User: This antibody Fv is meant to bind a saccharopine dehydrogenase NADP-binding domain-containing protein from Rothia terrae.

The target sequence, possibly a single domain, is: MKNVSVLIGAGSIGEAIIRRITTGHTVIVADLNRDNAQRVVETLLNAGFDAQATTVDLAQRASIQELADLASSLGAVTNVI

The starting design is: VH: QVQLQQSGSELVRPGASVKLSCKASGYTFTDHFMHWVKQRPGQGLEWIGTIIPDTGYAYYDEKFKNKATLTVDTSSSTAFMQLSSLTSEDSAVYFCTRLNTSVDPYYYGTYWGQGTLVTVSA VL: QAVVTQESALTTSPGETVTLTCRSSTGPVTILNAPNWVQEKPDHFFTGLIGDTKRRSPGVPARFSGSLIGHKAALTITGAQTEDESVYFCALRFQTLWVFGGGTKLTVL

Modelled complex:
């Protein structure tokens, strides 16, 4: 089972943390705007990470649950940043 | 009001190239990806590619890698698609579109240009 | 290469509820696919209806809703109207690539 790391937000600080701690993980980058998340994903892919972009609205429990369900379907969730 | 205004129809000869434009207004151009789509008569839609206006980087469907080149001019909020080595198979209506990939109301909405007809005729 | 499949044609009546589906050859449709629904009216007029699974574009009537049902993306029209007679396309995202379905011709009689 592959380890999964979830980065919430498309900020540069979150990306830096992910690059330091998640080598070999599947990385899910979630933001209100998928295009913002995708920009982070592209830098991670270029650095050799396995990454995908999705959306999340932290003000909505249902959205958070959808993200959690997605991440769990991909593997063992070991980090949430 | 988001609007995508495409350039006018083109009548071109086989082997030529054409450059289509798509001018965006009503939003921050670099905040959203721009997609290009082909529709042949009586057929469905084919995604050609996507351009990231902020970086100029583009992704293509494999079928269009050697046919289409996507570019942007961010100063004029305009996306371009160049089609090269035209054949009758390239006769179609071409659309630019901004697909909705966000749950943030600021980024809501899927918007389509009016389409540009390209006719390749000997 | 993923194949996105829609019903080729559906018939409904004014006032009825109809659901169009959109499925992927590579597996269940999820929020990673960012399902989008687009209506084509005559003369190549495309109107975006739904994006990112269930987000209605501004100005789209409330009778249009999007969801994930049975591992597919779904567009539901609650209380169909004669003007809803159109071709409806779904588009699914696969990483950075997009694939359109073949379109569903909806007839409202």
């Amino acid at each position: 089972m592959k380890n999964v790391s979830v980065l919430i937000g498309a900020g540069s600080i979150g990306e830096a943390i992910i690059r330091r701690i998640t080598t070999g993980h599947t990385v899910i980058v979630a933001d209100l705007n998928r295009d913002n998340a995708q920009r982070v994903v592209e830098t991670l892919l270029n650095a050799g990470f396995d990454a995908q972009a999705t959306t999340v609205d932290l003000a909505q429990r249902a959205s958070i649950q959808e993200l959690a369900d997605l991440a769990s379907s991909l593997g063992a969730v070991t980090n949430v940043i | 009001q988001v609007q995508l205004q495409q350039s006018g129809s083109e009548l071109v000869r086989p082997g030529a190239s054409v450059k289509l434009s798509c001018k965006a207004s009503g939003y921050t151009f670099t905040d959203h990806f721009m997609h290009w789509v082909k529709q042949r008569p009586g057929q469905g839609l084919e995604w050609i590619g996507t351009i990231i206006p902020d970086t100029g980087y583009a992704y293509y469907d494999e079928k269009f890698k050697n046919k289409a080149t996507l570019t942007v001019d961010t100063s004029s909020s305009t996306a371009f698609m160049q089609l090269s080595s035209l054949t009758s198979e390239d006769s179609a209506v071409y659309f630019c579109t901004r697909l909705n990939t966000s749950v943030d109301p600021y980024y809501y909405g899927t918007y389509w240009g009016q389409g540009t007809l390209v006719t390749v005729s000997a | 290469q993923a194949v996105v499949t829609q019903e080729s044609a559906l018939t409904t009546s004014p006032g009825e509820t109809v659901t169009l589906t959109c499925r992927s050859s590579t597996g269940p449709v999820t929020i990673l696919n960012a399902p989008n629904w687009v209506q084509e009216k005559p003369d190549h007029f495309f109107t975006g209806l739904i994006g990112d699974t269930k987000r209605r574009s501004p100005g789209v009537p409330a009778r249009f809703s999007g969801s994930l049902i049975g591992h597919k993306a779904a567009l539901t029209i609650t209380g169909a109207q004669t003007e809803d007679e159109s071709v409806y396309f779904c588009a699914l995202r696969f990483q950075t690539l997009w694939v359109f379905g073949g379109g569903t011709k909806l007839t409202v009689l």

How does it sit?

Reply: Every structure and binding effect here is computed, not measured. H: and L: mark the antibody's heavy and light chains, target residues have no prefix, and numbering is sequential along each chain.

CDR-H3 pairs its backbone with that of target L32 and R34. R34 also forms a salt bridge with L:D52 and lies near the similarly charged L:R93. H:F33 rests against D35 and Q38, H:Y59 hydrogen-bonds to E42, CDR-L1 covers Q52 and L70, and L:K54 pairs with E66. This is our first incumbent, the best design so far, on which changes are made.

User: L:T30 only grazes target L70. Does the L:T30V design bind less well than the incumbent?

Reply: Yes, it is predicted to bind far less well, and it cannot be placed reliably on the target. Valine swaps a hydroxyl for a methyl, but the faint original contact does not explain so large a loss.

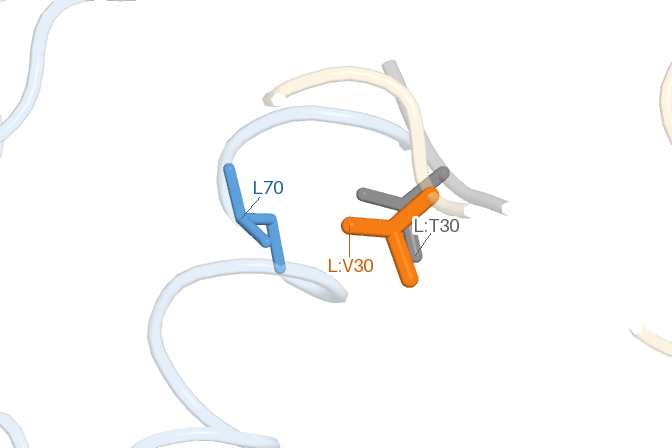
L:T30V beside target L70, with the old side chain gray, the new one orange and the target blue. These views use one predicted model apiece and draw its polar contacts as dashes; the text follows the consensus of the predictions, so the two can differ.

User: H:D54 just reaches R39. Does H:D54E sacrifice binding strength?

Reply: No, predicted strength is about preserved. The longer glutamate forms a salt bridge with R39, whose benefit may be offset by shedding water and ordering flexible side chains. The incumbent stays.

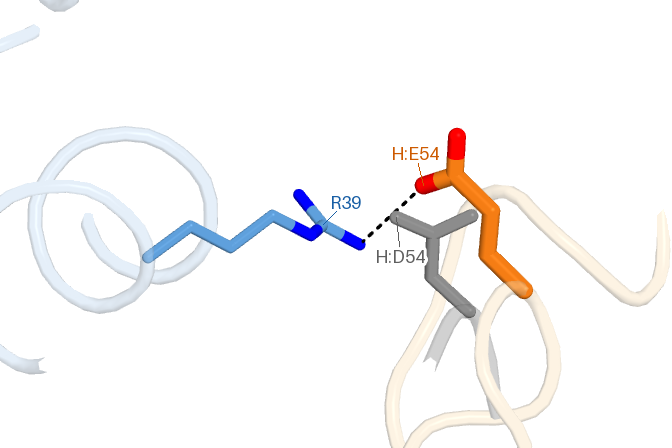
H:D54E beside target R39.

User: H:Y107 leans on N33. Is H:Y107D an improvement?

Reply: Yes, a predicted improvement, and it becomes the incumbent. The aspartate makes no lasting target contact, but H:D31 gains a backbone hydrogen bond to N33, and L:D52 settles against T55. The benefit seems indirect, perhaps because removing the ring lets neighboring loops seat better.

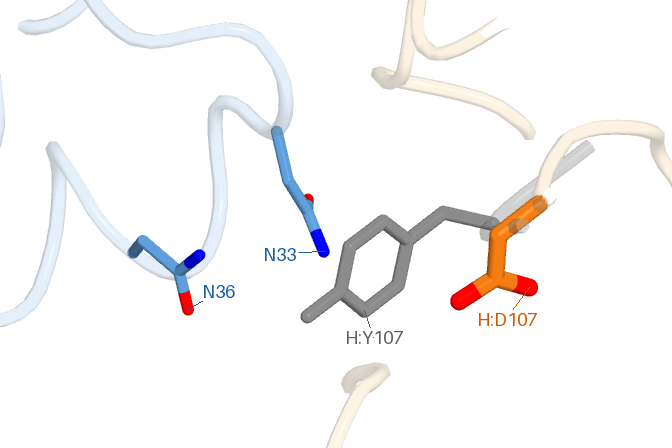
H:Y107D with target N33 and N36.

User: H:V103 pairs backbones with target L32 and touches T55, while L:R93 lies against R34 and hydrogen-bonds to Q38. Is H:V103L/L:R93Q beneficial, detrimental or neutral?

Reply: Beneficial in the predictions, so both changes carry forward. Leucine keeps valine's contacts and extends to V56 and D57. Glutamine retains the Q38 bond without putting a positive charge beside R34. H:N100 also takes over from H:T101 in nestling against R34 and bonding to D35. Fuller packing and reduced repulsion are both plausible, but their shares cannot be separated.

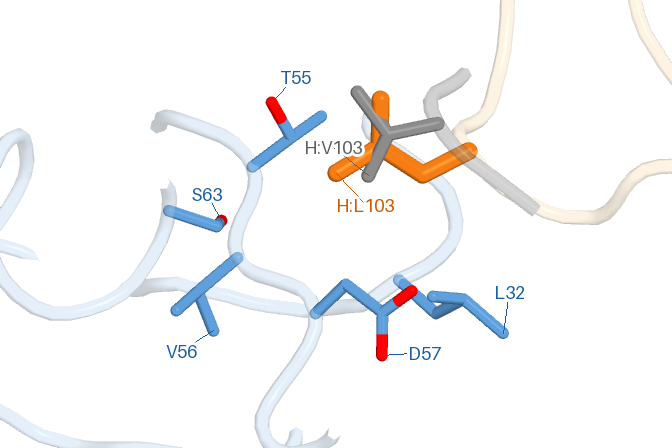
H:V103L among target L32, T55, V56, D57 and S63.

User: H:Y59 touches and hydrogen-bonds to E42. L:L32 meets I28, Q52 and L70, with a backbone bond to R34. Does H:Y59N/L:L32F bind less well?

Reply: No, it is predicted to bind better, and both changes join the incumbent. Asparagine keeps a hydrogen bond to E42. Phenylalanine adds A53 and L74, though the backbone bond to R34 goes. Elsewhere, L:D52 shifts its packing from T55 to R34, L:I31 leaves E66, and L:Q95 loses a bond to A51. The ring probably covers this largely hydrophobic patch more fully, although neither change is tested alone.

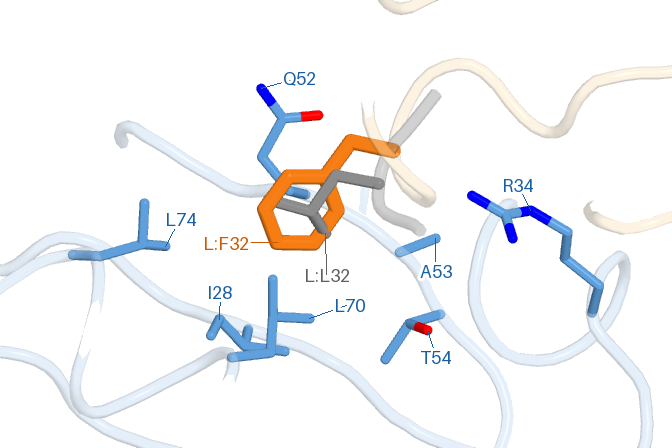
L:L32F with target residues including I28, Q52, A53, L70 and L74.

User: H:F33 now lies across D35, Q38 and R39, its backbone bonded to D35. Does H:F33H sacrifice strength?

Reply: No, computed strength is roughly unchanged, and the incumbent stays. Histidine adds a hydrogen bond to the backbone of D35 but loses R39, as does H:T30. The gain and losses may cancel.

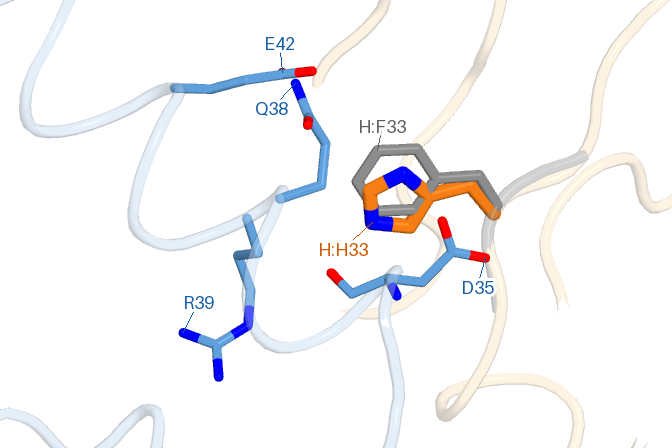
H:F33H with target D35, Q38, R39 and E42.

User: H:Y57 brushes E42, and H:S102 sits against N33. Is H:Y57L/H:S102F an improvement?

Reply: No, it is predicted to be a large step backward, with no dependable bound arrangement. Phenylalanine may be too bulky where CDR-H3 runs close to the target backbone, but losing the tyrosine could also matter.

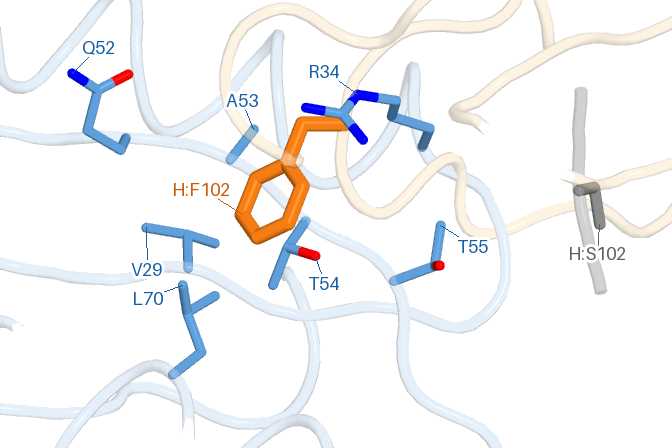
H:S102F laid onto the earlier design's pose, with target residues including R34, A53, T54 and T55.

User: H:L103 contacts target L32, T55, V56 and D57. L:Q95 touches L45 and bonds through its backbone to Q38. Which label fits H:L103I/L:Q95N: beneficial, detrimental or neutral?

Reply: Strongly detrimental, by prediction. Isoleucine keeps the same partners, while the shorter asparagine holds Q38 but loses L45. H:T101 takes back the R34 and D35 contacts from H:N100. Branching nearer the backbone may disturb CDR-H3, yet these modest differences do not readily explain the size of the drop.

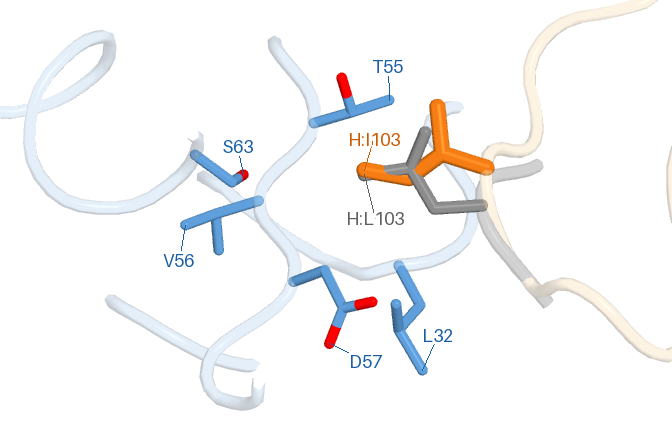
H:L103I among target L32, T55, V56, D57 and S63.

User: H:F33 covers D35, Q38 and R39, and H:T101 pairs backbones with R34. Does H:F33K/H:T101E bind less well?

Reply: Yes, modelled binding is far weaker, and no trustworthy placement emerges. In the incumbent's arrangement, lysine would sit near R39 and glutamate near D35. Opposite charges are nearby too, so the cost may lie in burying new charges or losing the ring as much as in repulsion.

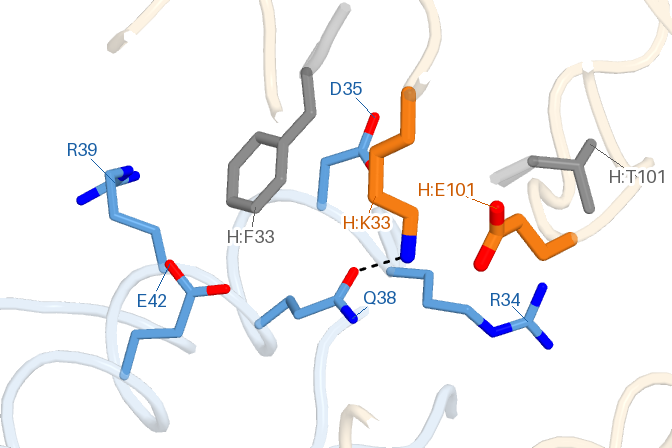
H:F33K/H:T101E with target R34, D35, Q38, R39 and E42.

User: H:H32 skims N33 and D35, next to H:F33 on D35, Q38 and R39. Does H:H32K/H:F33W sacrifice strength?

Reply: Yes, a great deal of predicted strength. Lysine rests against N33, and tryptophan adds E42 and a hydrogen bond to the backbone of D35, while H:N100 loses its packing against D35. These mostly added contacts do not account for the result. The larger ring or the new charge might strain CDR-H1.

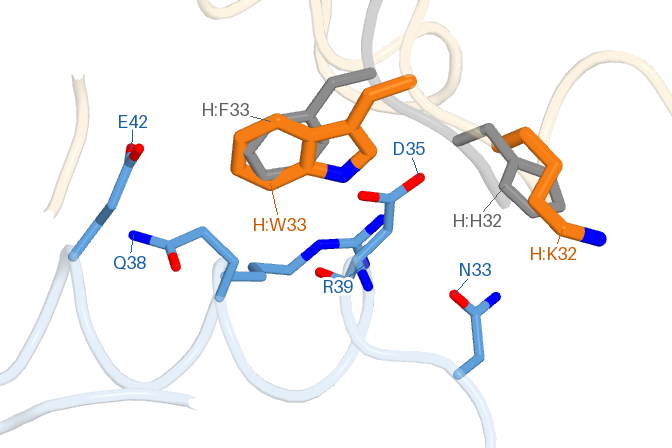
H:H32K/H:F33W with target N33, D35, Q38, R39 and E42.

User: H:I52 has only glancing contact with R39 and E42. Is H:I52V an improvement?

Reply: No, it is predicted to be on par, so the incumbent stays. Valine touches the same residues just as lightly, suggesting that isoleucine's extra carbon contributes little.

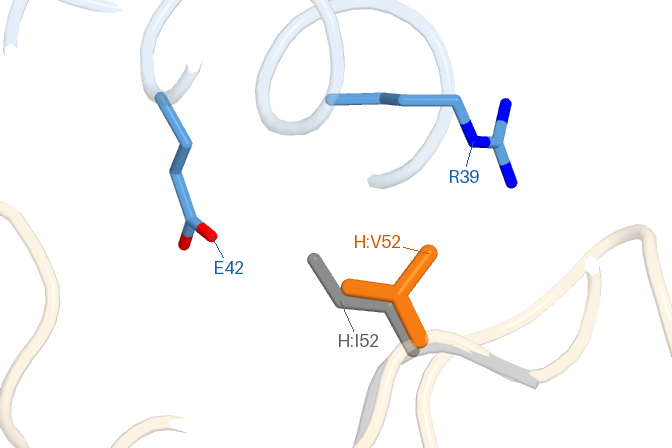
H:I52V near target R39 and E42.

User: H:N59 hydrogen-bonds to E42, and H:T101 to the backbone of R34. Is H:N59D/H:T101P beneficial, detrimental or neutral?

Reply: Detrimental, as computed. Aspartate puts a negative charge beside E42. Proline, which lacks a backbone NH and restricts the loop's shape, loses the R34 bond and only skirts N33 and R34. Either effect could explain the setback.

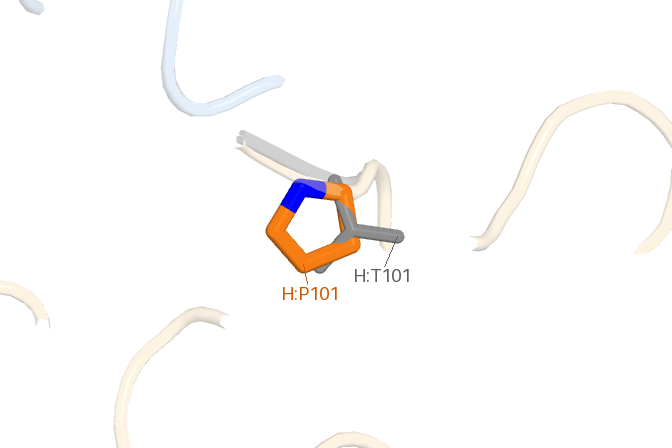
H:T101P, with no target residue close enough to be drawn.

User: H:D104 touches target L32, and L:F32 spans I28, Q52, A53, L70 and L74. Does H:D104Y/L:F32I bind less well?

Reply: Yes, it is expected to bind less well. Tyrosine adds N33, and H:D54 meets R39. Isoleucine regains a backbone bond to R34 but gives up I28, A53 and L74. R34 also loses its bond with H:T101 and its packing with L:D52. Thinner hydrophobic coverage is a likely contributor, though the tyrosine may share responsibility.

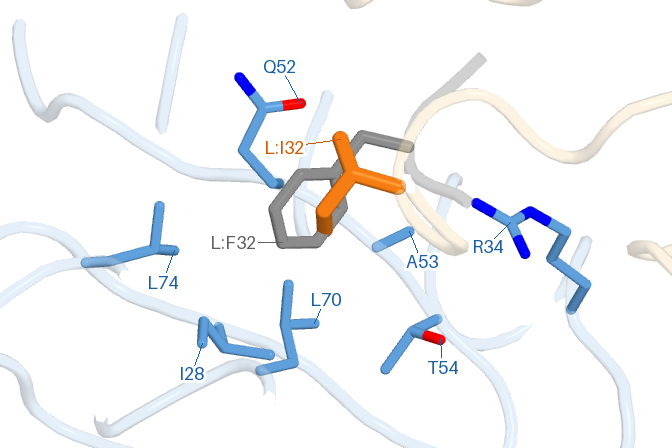
L:F32I with target residues including I28, R34, A53, L70 and L74.

User: L:A34 is tucked against target R34. Does L:A34Q sacrifice strength?

Reply: Yes, predicted strength falls sharply. Glutamine still touches R34 and adds a hydrogen bond to the backbone of A53. However, R34 loses its bonds to the backbones of H:T101 and L:I31, and its packing with L:D52. The longer side chain probably crowds the arginine's site, trading several interactions for one.

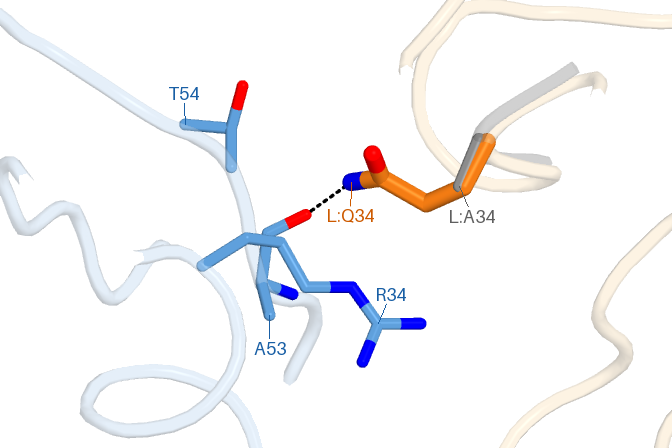
L:A34Q with target R34, A53 and T54.

User: H:S102 lies against N33. Is H:S102P an improvement?

Reply: No, the prediction is a major step backward. The antibody shifts, and proline makes no persistent target contact. H:N100 and H:T101 lose their holds on R34, and H:T30 its bond to R39. Together with the phenylalanine design, this suggests that the position needs a small residue with an unconstrained backbone.

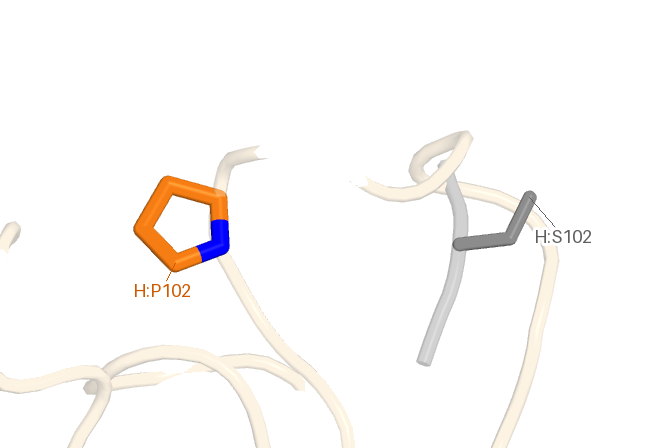
H:S102P with the old binder laid onto the new pose and no target residue near enough to draw.

User: L:D52 lies against R34, forms a salt bridge with it and hydrogen-bonds to T55. Is L:D52G beneficial, detrimental or neutral?

Reply: Severely detrimental in the predictions, which find no convincing way to seat the antibody. Glycine removes the carboxylate, presumably leaving R34 enclosed without its countercharge, and may also loosen the loop.

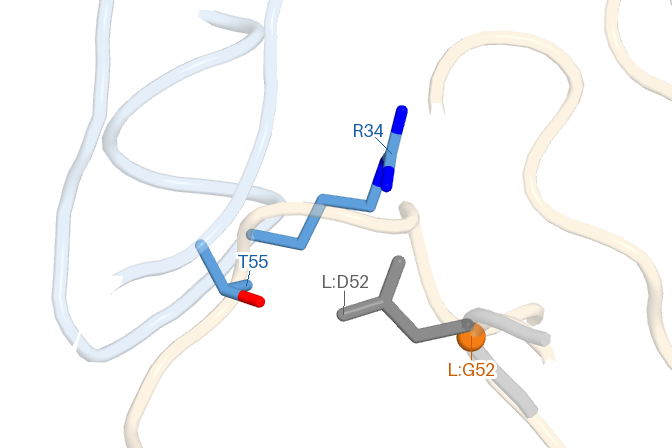
L:D52G laid onto the earlier design's pose, with target R34 and T55.

User: H:D31 bonds through its backbone to N33, and H:I52 lightly meets R39 and E42. Does H:D31A/H:I52K bind less well?

Reply: Yes, predicted binding is weaker. Alanine keeps the backbone bond and lysine reaches D35, but H:T30 loses its bond to R39. A positive charge near R39 may be unfavorable, though the paired changes leave the cause open.

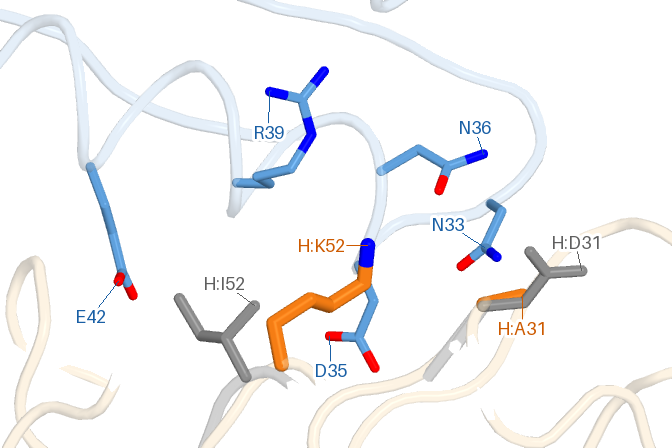
H:D31A/H:I52K with target N33, D35, N36, R39 and E42.

User: Which design is best overall?

Reply: The incumbent carrying H:Y59N/H:V103L/H:Y107D/L:L32F/L:R93Q. It is predicted to bind far better than the starting design, with moderate confidence in the modelled interface.

Its sequence is: VH: QVQLQQSGSELVRPGASVKLSCKASGYTFTDHFMHWVKQRPGQGLEWIGTIIPDTGYANYDEKFKNKATLTVDTSSSTAFMQLSSLTSEDSAVYFCTRLNTSLDPYDYGTYWGQGTLVTVSA VL: QAVVTQESALTTSPGETVTLTCRSSTGPVTIFNAPNWVQEKPDHFFTGLIGDTKRRSPGVPARFSGSLIGHKAALTITGAQTEDESVYFCALQFQTLWVFGGGTKLTVL

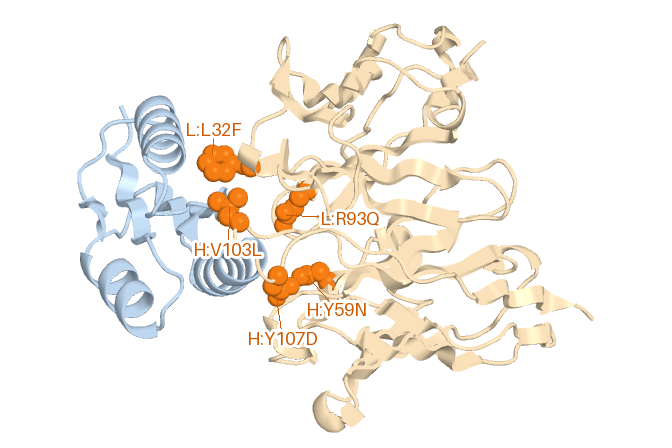
The whole final complex, with the target pale blue, the binder pale orange and side chains that differ from the start as orange spheres.

User: What does this target want from a binder?

Reply: The predictions favor a close fit around R34: acidic L:D52, small L:A34 and backbone pairing from H:T101, with small, non-proline H:S102 alongside. Single changes give the clearest support for L:D52, L:A34 and H:S102, and for aspartate over tyrosine at H:107.

Paired changes suggest an aromatic L:F32 over I28, A53, L70 and L74, and leucine at H:103 reaching V56 and D57. They also point to neutral hydrogen-bonding side chains at L:93 for Q38 and H:59 for E42. At H:33, a medium-sized ring, phenylalanine or histidine, suits D35 and Q38.

The predictions argue against proline in the backbone-paired stretch of CDR-H3, like charges beside R34 or E42, and extra bulk around R34. An added salt bridge or hydrogen bond need not improve expected binding, especially when it disturbs the interactions already holding that arginine.